# A helical minibinder against Csm2

The binder covers a largely helical surface of the CRISPR system Cms protein Csm2 from Bacillota, where tyrosines and small hydrophobic side chains lie among charged residues. It is a 63-residue minibinder that lays two helices across this face.

Target sequence: MVKLNELTYVTQAENVIKNLEKDRYGNIYLTTSKIRNLLGMISEIYNEAAHETGAELSIDLQSRIQYLKLRFVYEAGRKRAVKDFVEKAGILQYIDHIGKSRDGFLLFCKYMEALVAYHKYYGGRD

Starting binder: MSISEELRKVIKALQARYFKELEEAAKKGGSKEDSSELFRKFFNEMYRAVDELLEKEKKEKKQ

The predicted pose of the binder on its target:
């Protein structure tokens, strides 16, 4: 798994969305409501990380980010389309690589936002 | 510039503005409710920007 990069994460997000599972008519199985919910899971933590200073995340934020893994695993277990997305986007692996890094988490959040944008662009539906 | 390249630039611009707005809210002692409104604003702006690019793409293909 390639580490997320400030210069390339948007292109990486586009490529992930282009390769999601589609039905026989070319419609992406993953719905707008599902990907919006996944982005929503990180939004409060993102806000708090934006308000902190320094290179390292607080212990509280580090703990909450680790619980994100469990939440993503839970959502992936409920719907095949979410499992496909979580695996192809490399979400669990990227979370593992964040560690204490504030900038690493902020970049992960920007990657998730880019995924949502390209999902809309490539025909994600309700 | 291609539509795909235009979208990449728009995404990065919206992300930078959103992060700056979150930082500015923190300086003013912004509430949790304010942060939720900034997120909804960002999400709506992103979706609108994508819709505009999709409409532009449709017009270019009909030419």
């Amino acid at each position: 798994m390639v580490k997320l990069n400030e210069l390339t994460y948007v292109t990486q997000a586009e490529n992930v969305i282009k390769n999601l599972e589609k039905d026989r008519y070319g419609n992406i199985y993953l719905t707008t409501s599902k990907i919006r919910n996944l982005l929503g899971m990180i939004s409060e933590i993102y806000n708090e990380a934006a308000h902190e200073t320094g290179a390292e995340l607080s212990i509280d934020l580090q703990s909450r980010i680790q619980y994100l893994k469990l939440r993503f695993v839970y959502e992936a277990g409920r719907k095949r389309a979410v499992k496909d997305f979580v695996e192809k986007a490399g979400i669990l692996q990227y979370i593992d690589h964040i560690g204490k890094s504030r900038d690493g988490f902020l970049l992960f959040c920007k990657y998730m936002e880019a995924l949502v944008a390209y999902h809309k662009y490539y025909g994600g539906r309700d | 510039m291609s539509i795909s390249e235009e979208l990449r630039k728009v995404i990065k611009a919206l992300q930078a503005r959103y992060f700056k707005e979150l930082e500015e809210a923190a300086k003013k002692g912004g509430s949790k409710e304010d942060s939720s409104e900034l997120f909804r604003k960002f999400f709506n702006e992103m979706y609108r920007a994508v819709d505009e690019l999709l409409e532009k793409e449709k017009k270019e293909k009909k030419q």

All structures and outcomes here are computed, so each verdict reflects how a predictive model rates the interface and no laboratory measurement. Each variant is made from and compared with the parent, the best design so far. Target residues are marked as such; all others belong to the binder.

## Helix 2 and the target's aromatic patches

The variant combining F43W and L54I is expected to enhance affinity and becomes the parent. On helix 2, F43 rests against target R36 and V116, whereas W43 reaches target L39, E113 and V116. I54 keeps the leucine's contact with target Y121. The broader indole may fill its site better, although neither replacement is tested alone.

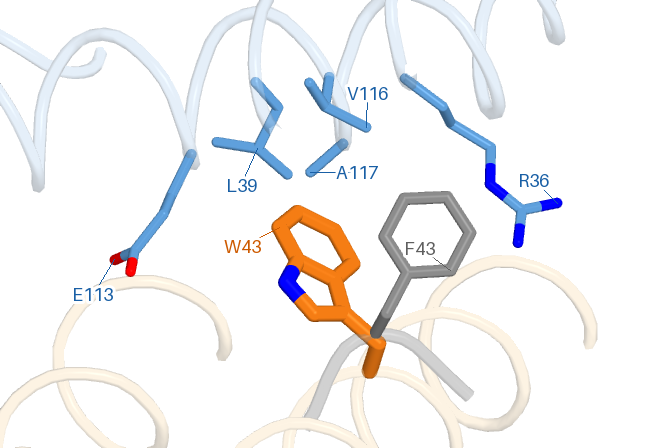
F43W beside target R36, L39, E113 and V116, with the old side chain gray, the new one orange and target residues blue. These views use one predicted model apiece and draw its polar contacts as dashes; the text goes by what most predictions agree on, which may be fewer bonds.

With F19W, A26I and V50T, the design scores level with the parent, which is retained. On helix 1, W19 adds a hydrogen bond to target Y46, but Y18 and L22 lose contact with that tyrosine, possibly offsetting it. I26 and T50 keep their predecessors' partners.

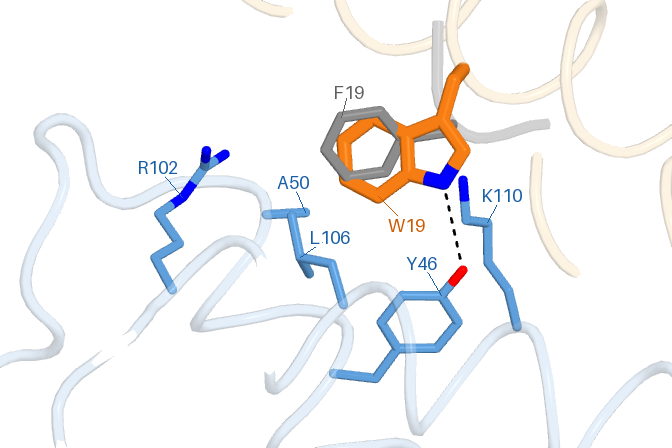
F19W among target Y46, A50 and L106.

Combining F19W and V50T with Y47D also leaves predicted affinity about the same. D47 exchanges the tyrosine's contact with target V116 for a salt bridge to target R36, while W19 trades target A50 for target C109 and K110. None of these replacements is kept.

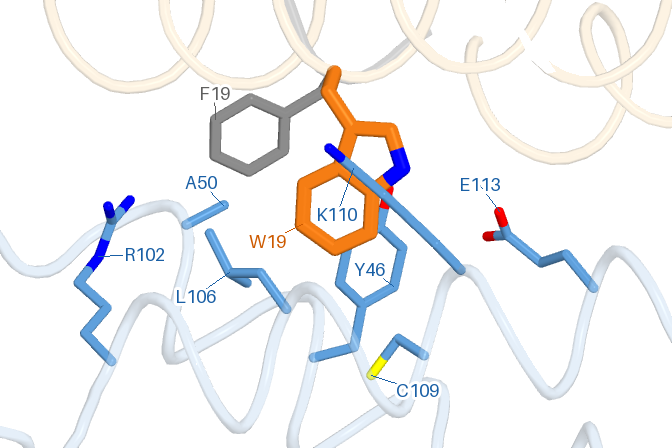
F19W near target Y46, L106, C109 and K110.

D51N and E57Q, late in helix 2, make no appreciable difference to the score. N51 loses the salt bridge to target K120, and Q57 preserves the hydrogen bond to target Y121. Neither negative charge appears essential here, and the parent stands.

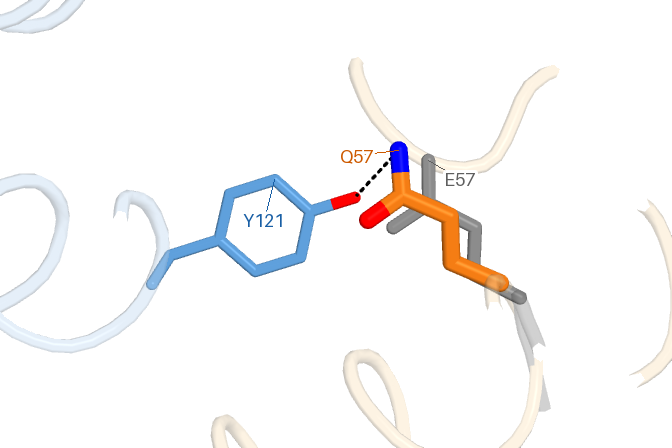
E57Q next to target Y121.

## The central face and the connecting loop

A variant carrying I11V, W43R and E57I scores far below the parent. The model cannot place it reliably, so its contacts are unknown. In the parent, I11 nestles among target V10, A114, A117 and Y118, W43 covers a partly hydrophobic patch, and E57 hydrogen-bonds to target Y121. Losing bulk, adding charge or removing that polar group could each contribute.

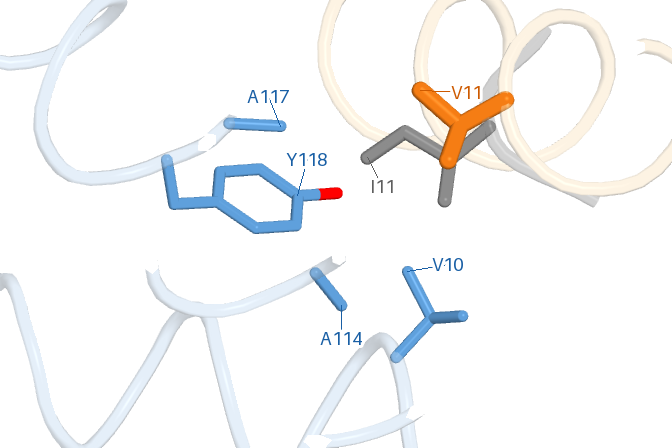
I11V laid onto the parent's pose, with target V10, A114, A117 and Y118.

Together, G30A, S36K and V50T score above the parent, and all three are carried forward. In the loop, G30 only grazes target H51, whereas A30 forms a backbone hydrogen bond to it. Position 36 has no stable target partner before or after, and T50 still meets target K120 and Y121. Alanine may steady the loop, since both earlier variants with V50T are neutral, but its effect is not isolated.

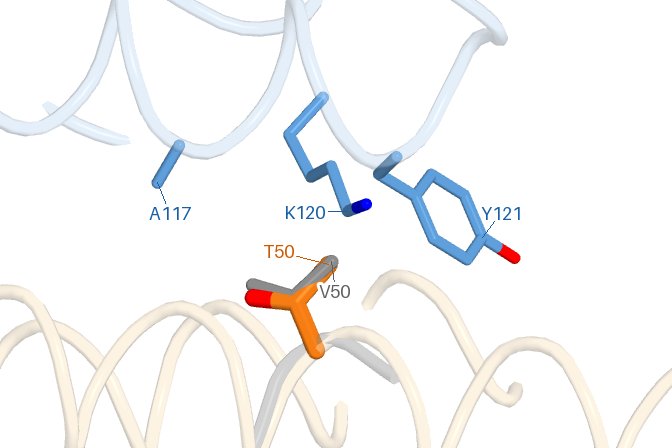
V50T beside target A117, K120 and Y121.

The pair Q15E and W43K is expected to reduce affinity sharply, and no dependable binding arrangement emerges. The parent's Q15, on helix 1, hydrogen-bonds to target Y9 and E113 and to the backbone of target K110. Glutamate would lose the amide's donor hydrogens and face a like charge. As with arginine earlier, a basic residue at position 43 also removes aromatic packing.

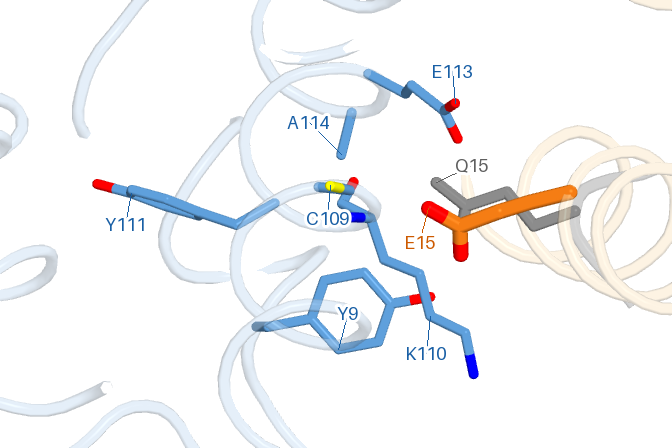
Q15E superimposed on the parent's pose, near target Y9, K110 and E113.

## Around target R36 and Y46

Predicted affinity holds steady with A26I and Y47D, leaving the parent unchanged. Like the alanine, I26 touches target A50 and H51. D47 again gains the salt bridge to target R36 at the expense of packing against target V116, apparently an even exchange.

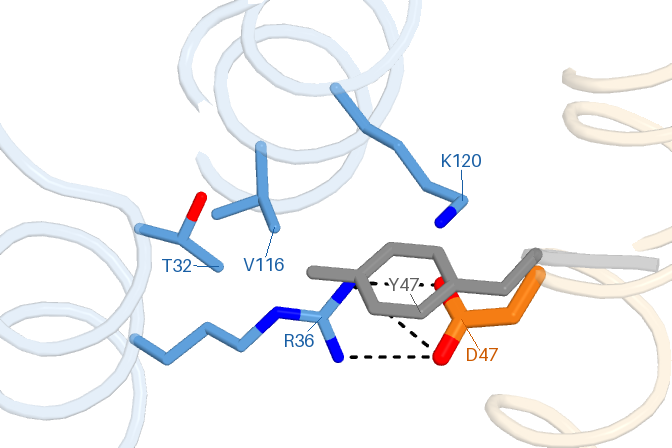
Y47D with target R36, V116 and K120.

The F19W, F39Y and Y47D variant scores on a par with the parent and is set aside. On helix 2, F39 lies against target L39 and S43; Y39 instead meets target Y46 and hydrogen-bonds to target E113. D47 repeats its salt bridge. W19 leaves target C109, K110 and E113 for target A50 and R102, so gains and losses may cancel.

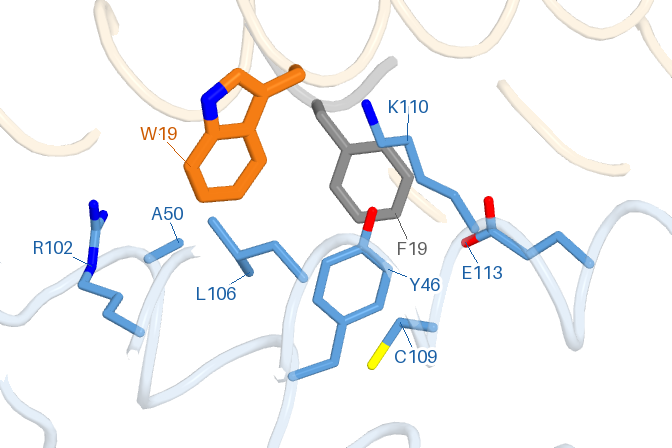
F19W amid target Y46, A50, R102, L106 and E113.

Introducing F19L, F42M and D51S puts the score far below the parent's. F19 spans target Y46, L106, C109, K110 and E113, of which L19 retains only the tyrosine. M42 largely loses the phenylalanine's contact with target E113, and S51 replaces the salt bridge to target K120 with a hydrogen bond. Because the earlier D51N variant tolerates losing that bridge, the missing rings are the likelier cause.

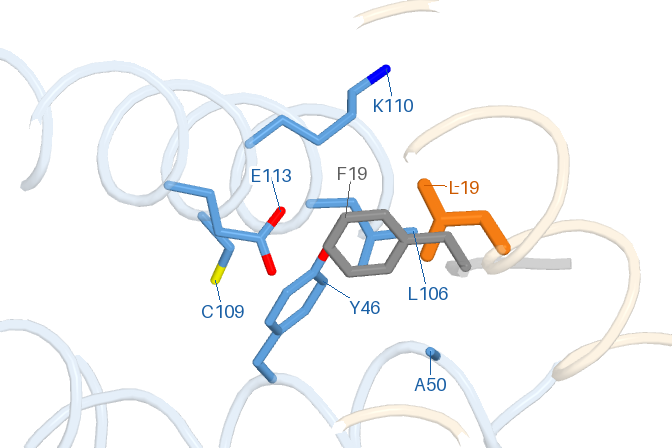
F19L facing target Y46, L106, K110 and E113.

## The helix ends and flanking contacts

I3G with L22I is expected to reduce affinity. At the start of helix 1, I3 leans on target Y121, which glycine scarcely reaches, while I22 maintains the contact with target Y46. Lost packing and glycine's low helix propensity are plausible causes, though I22 may contribute.

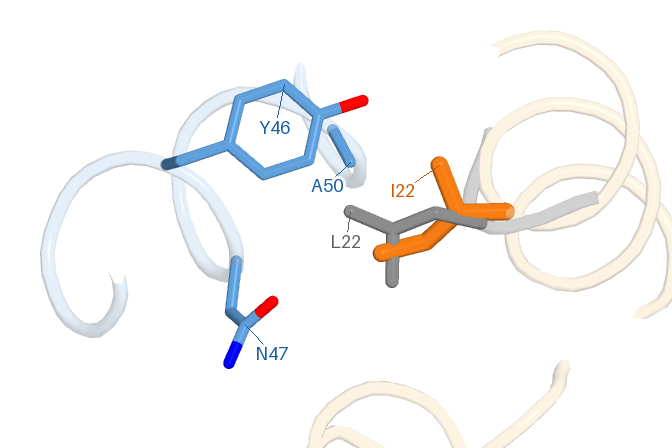
L22I alongside target Y46, N47 and A50.

For K12Q and Y47R, the prediction is a large reduction in affinity. Q12 still touches target V10 but loses the lysine's contact with target Y9 and its hydrogen bond to the backbone of target E6. R47 gives up packing against target V116 and K120 and brings a positive charge close to target R36. Repulsion there would fit the tolerance for aspartate at this position.

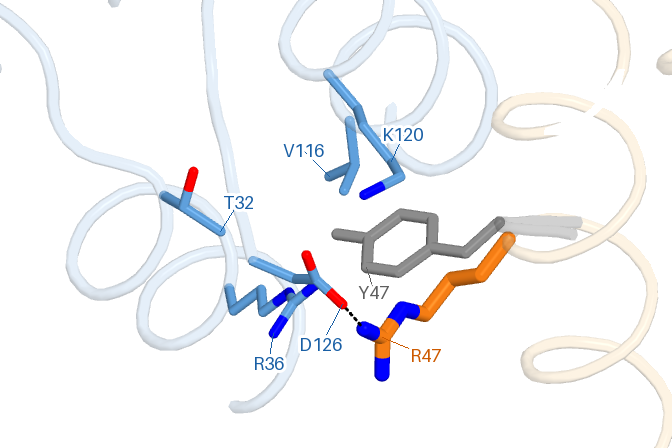
Y47R near target R36, V116 and K120.

R8V, A26I and E57D jointly score far below the parent. V8 preserves the arginine's contact with target V10 and backbone hydrogen bond to target Y118, and I26 keeps the same partners. The shorter D57 loses the hydrogen bond to target Y121 that both glutamate and glutamine make. Reach may therefore matter at position 57, although valine could also weaken helix 1.

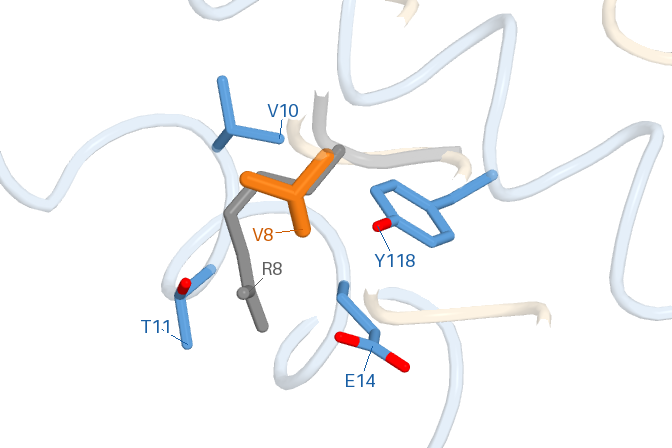
R8V with target V10, E14 and Y118.

The replacements K32D, F42M and E57R are expected to reduce affinity greatly. D32 gains a hydrogen bond to target H51 where lysine has no stable partner, and R57 now bonds to the backbone of target Y121. However, M42 only brushes target E113, and F19 loses that contact. Both variants containing F42M fare poorly, which suggests a role for the ring without proving it.

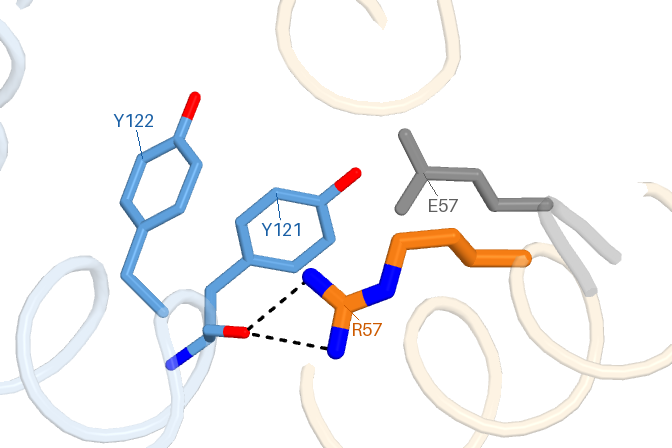
E57R beside target Y121 and Y122.

A variant with K12N, F39T and I54V scores below the parent. N12 loses the bond to the backbone of target E6 and hardly reaches target Y9 and V10. T39 swaps packing against target L39 and S43 for a hydrogen bond to target N47, while V54 stays on target Y121. The smaller side chains probably cover the surface less well.

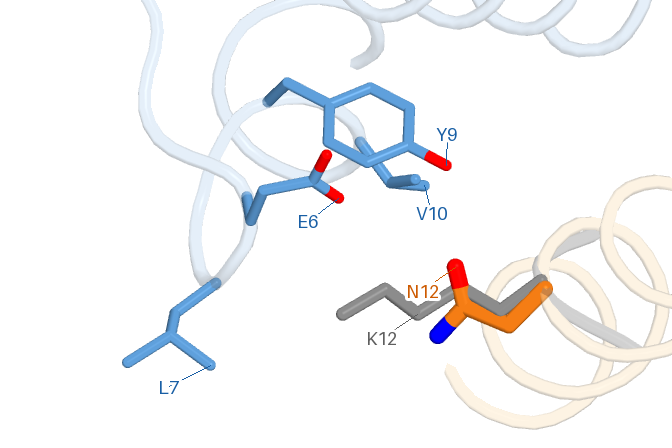
K12N near target E6, Y9 and V10.

With S4K, M46W and T50M, expected affinity is much reduced. K4 turns the serine's hydrogen bond to target E14 into a salt bridge but sits near the like charge of target K18. W46 adds target E113 to its contact with target A117, and M50 shifts from target Y121 to target A117. Repulsion or crowding may outweigh the gains; the contacts do not settle the cause.

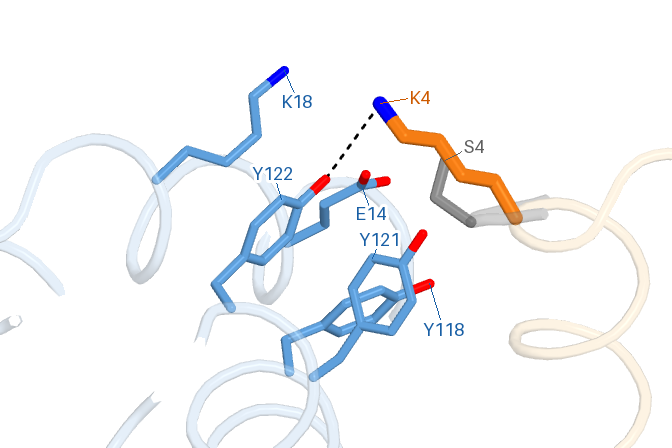
S4K among target E14, K18, Y118 and Y122.

The combination of A26I, F39Y and Y47D scores above the parent and is adopted. I26 remains against target A50 and H51, and D47 pairs with target R36. Y39 leaves the phenylalanine's site to lie against target Y46 and hydrogen-bond to target E113. Only F39Y separates this variant from the neutral A26I and Y47D pair, so the tyrosine supplies the gain in this background, plausibly through its hydroxyl. The benefit seems to depend on context, since it is absent alongside W19 and A26.

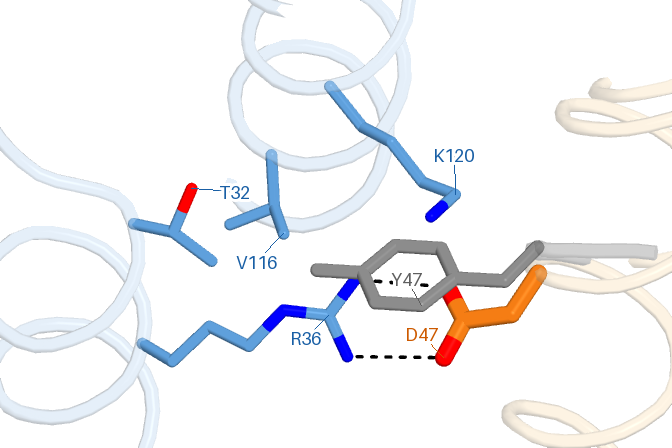
Y47D facing target T32, R36, V116 and K120.

## The whole interface

This last variant is the best overall and scores far above the starting design. It carries A26I, G30A, S36K, F39Y, F43W, Y47D, V50T and L54I.

Final binder: MSISEELRKVIKALQARYFKELEEAIKKGASKEDSKELYRKFWNEMDRATDELIEKEKKEKKQ

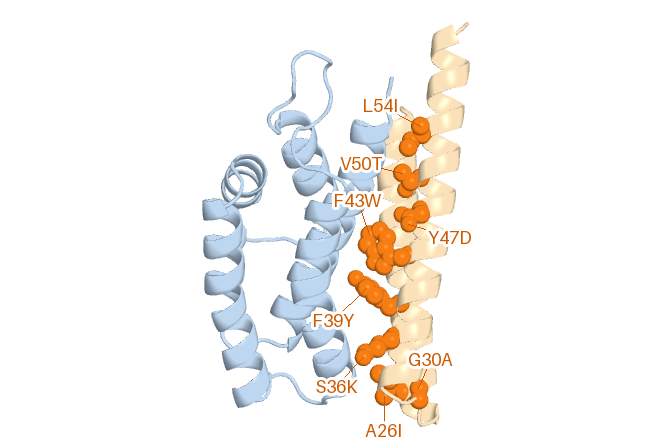
The final complex, with the target pale blue, the binder pale orange and side chains that differ from the start as orange spheres.

The predictions favor a hydrophobic, aromatic center with well-placed polar groups. On helix 1, this means a full-sized aliphatic residue at position 11 over target A114, A117 and Y118, a neutral amide at 15 bonding to target Y9 and E113, and an aromatic ring at 19. On helix 2, Y39, F42 and W43 gather around target E113, with the tryptophan extending to target L39 and V116.

Toward the edges, the favored designs keep aliphatic residues at positions 3 and 54 against target Y121, a long hydrogen-bonding side chain such as glutamate or glutamine at 57, and lysine at 12. Position 47 accepts either tyrosine for packing or aspartate opposite target R36.

The predictions disfavor positive charge at positions 43 and 47, an acid at 15, loss of the rings at 19, 39 and 42, and larger residues at 4, 46 and 50 together. Each of these cautions is inferred from variants with several replacements.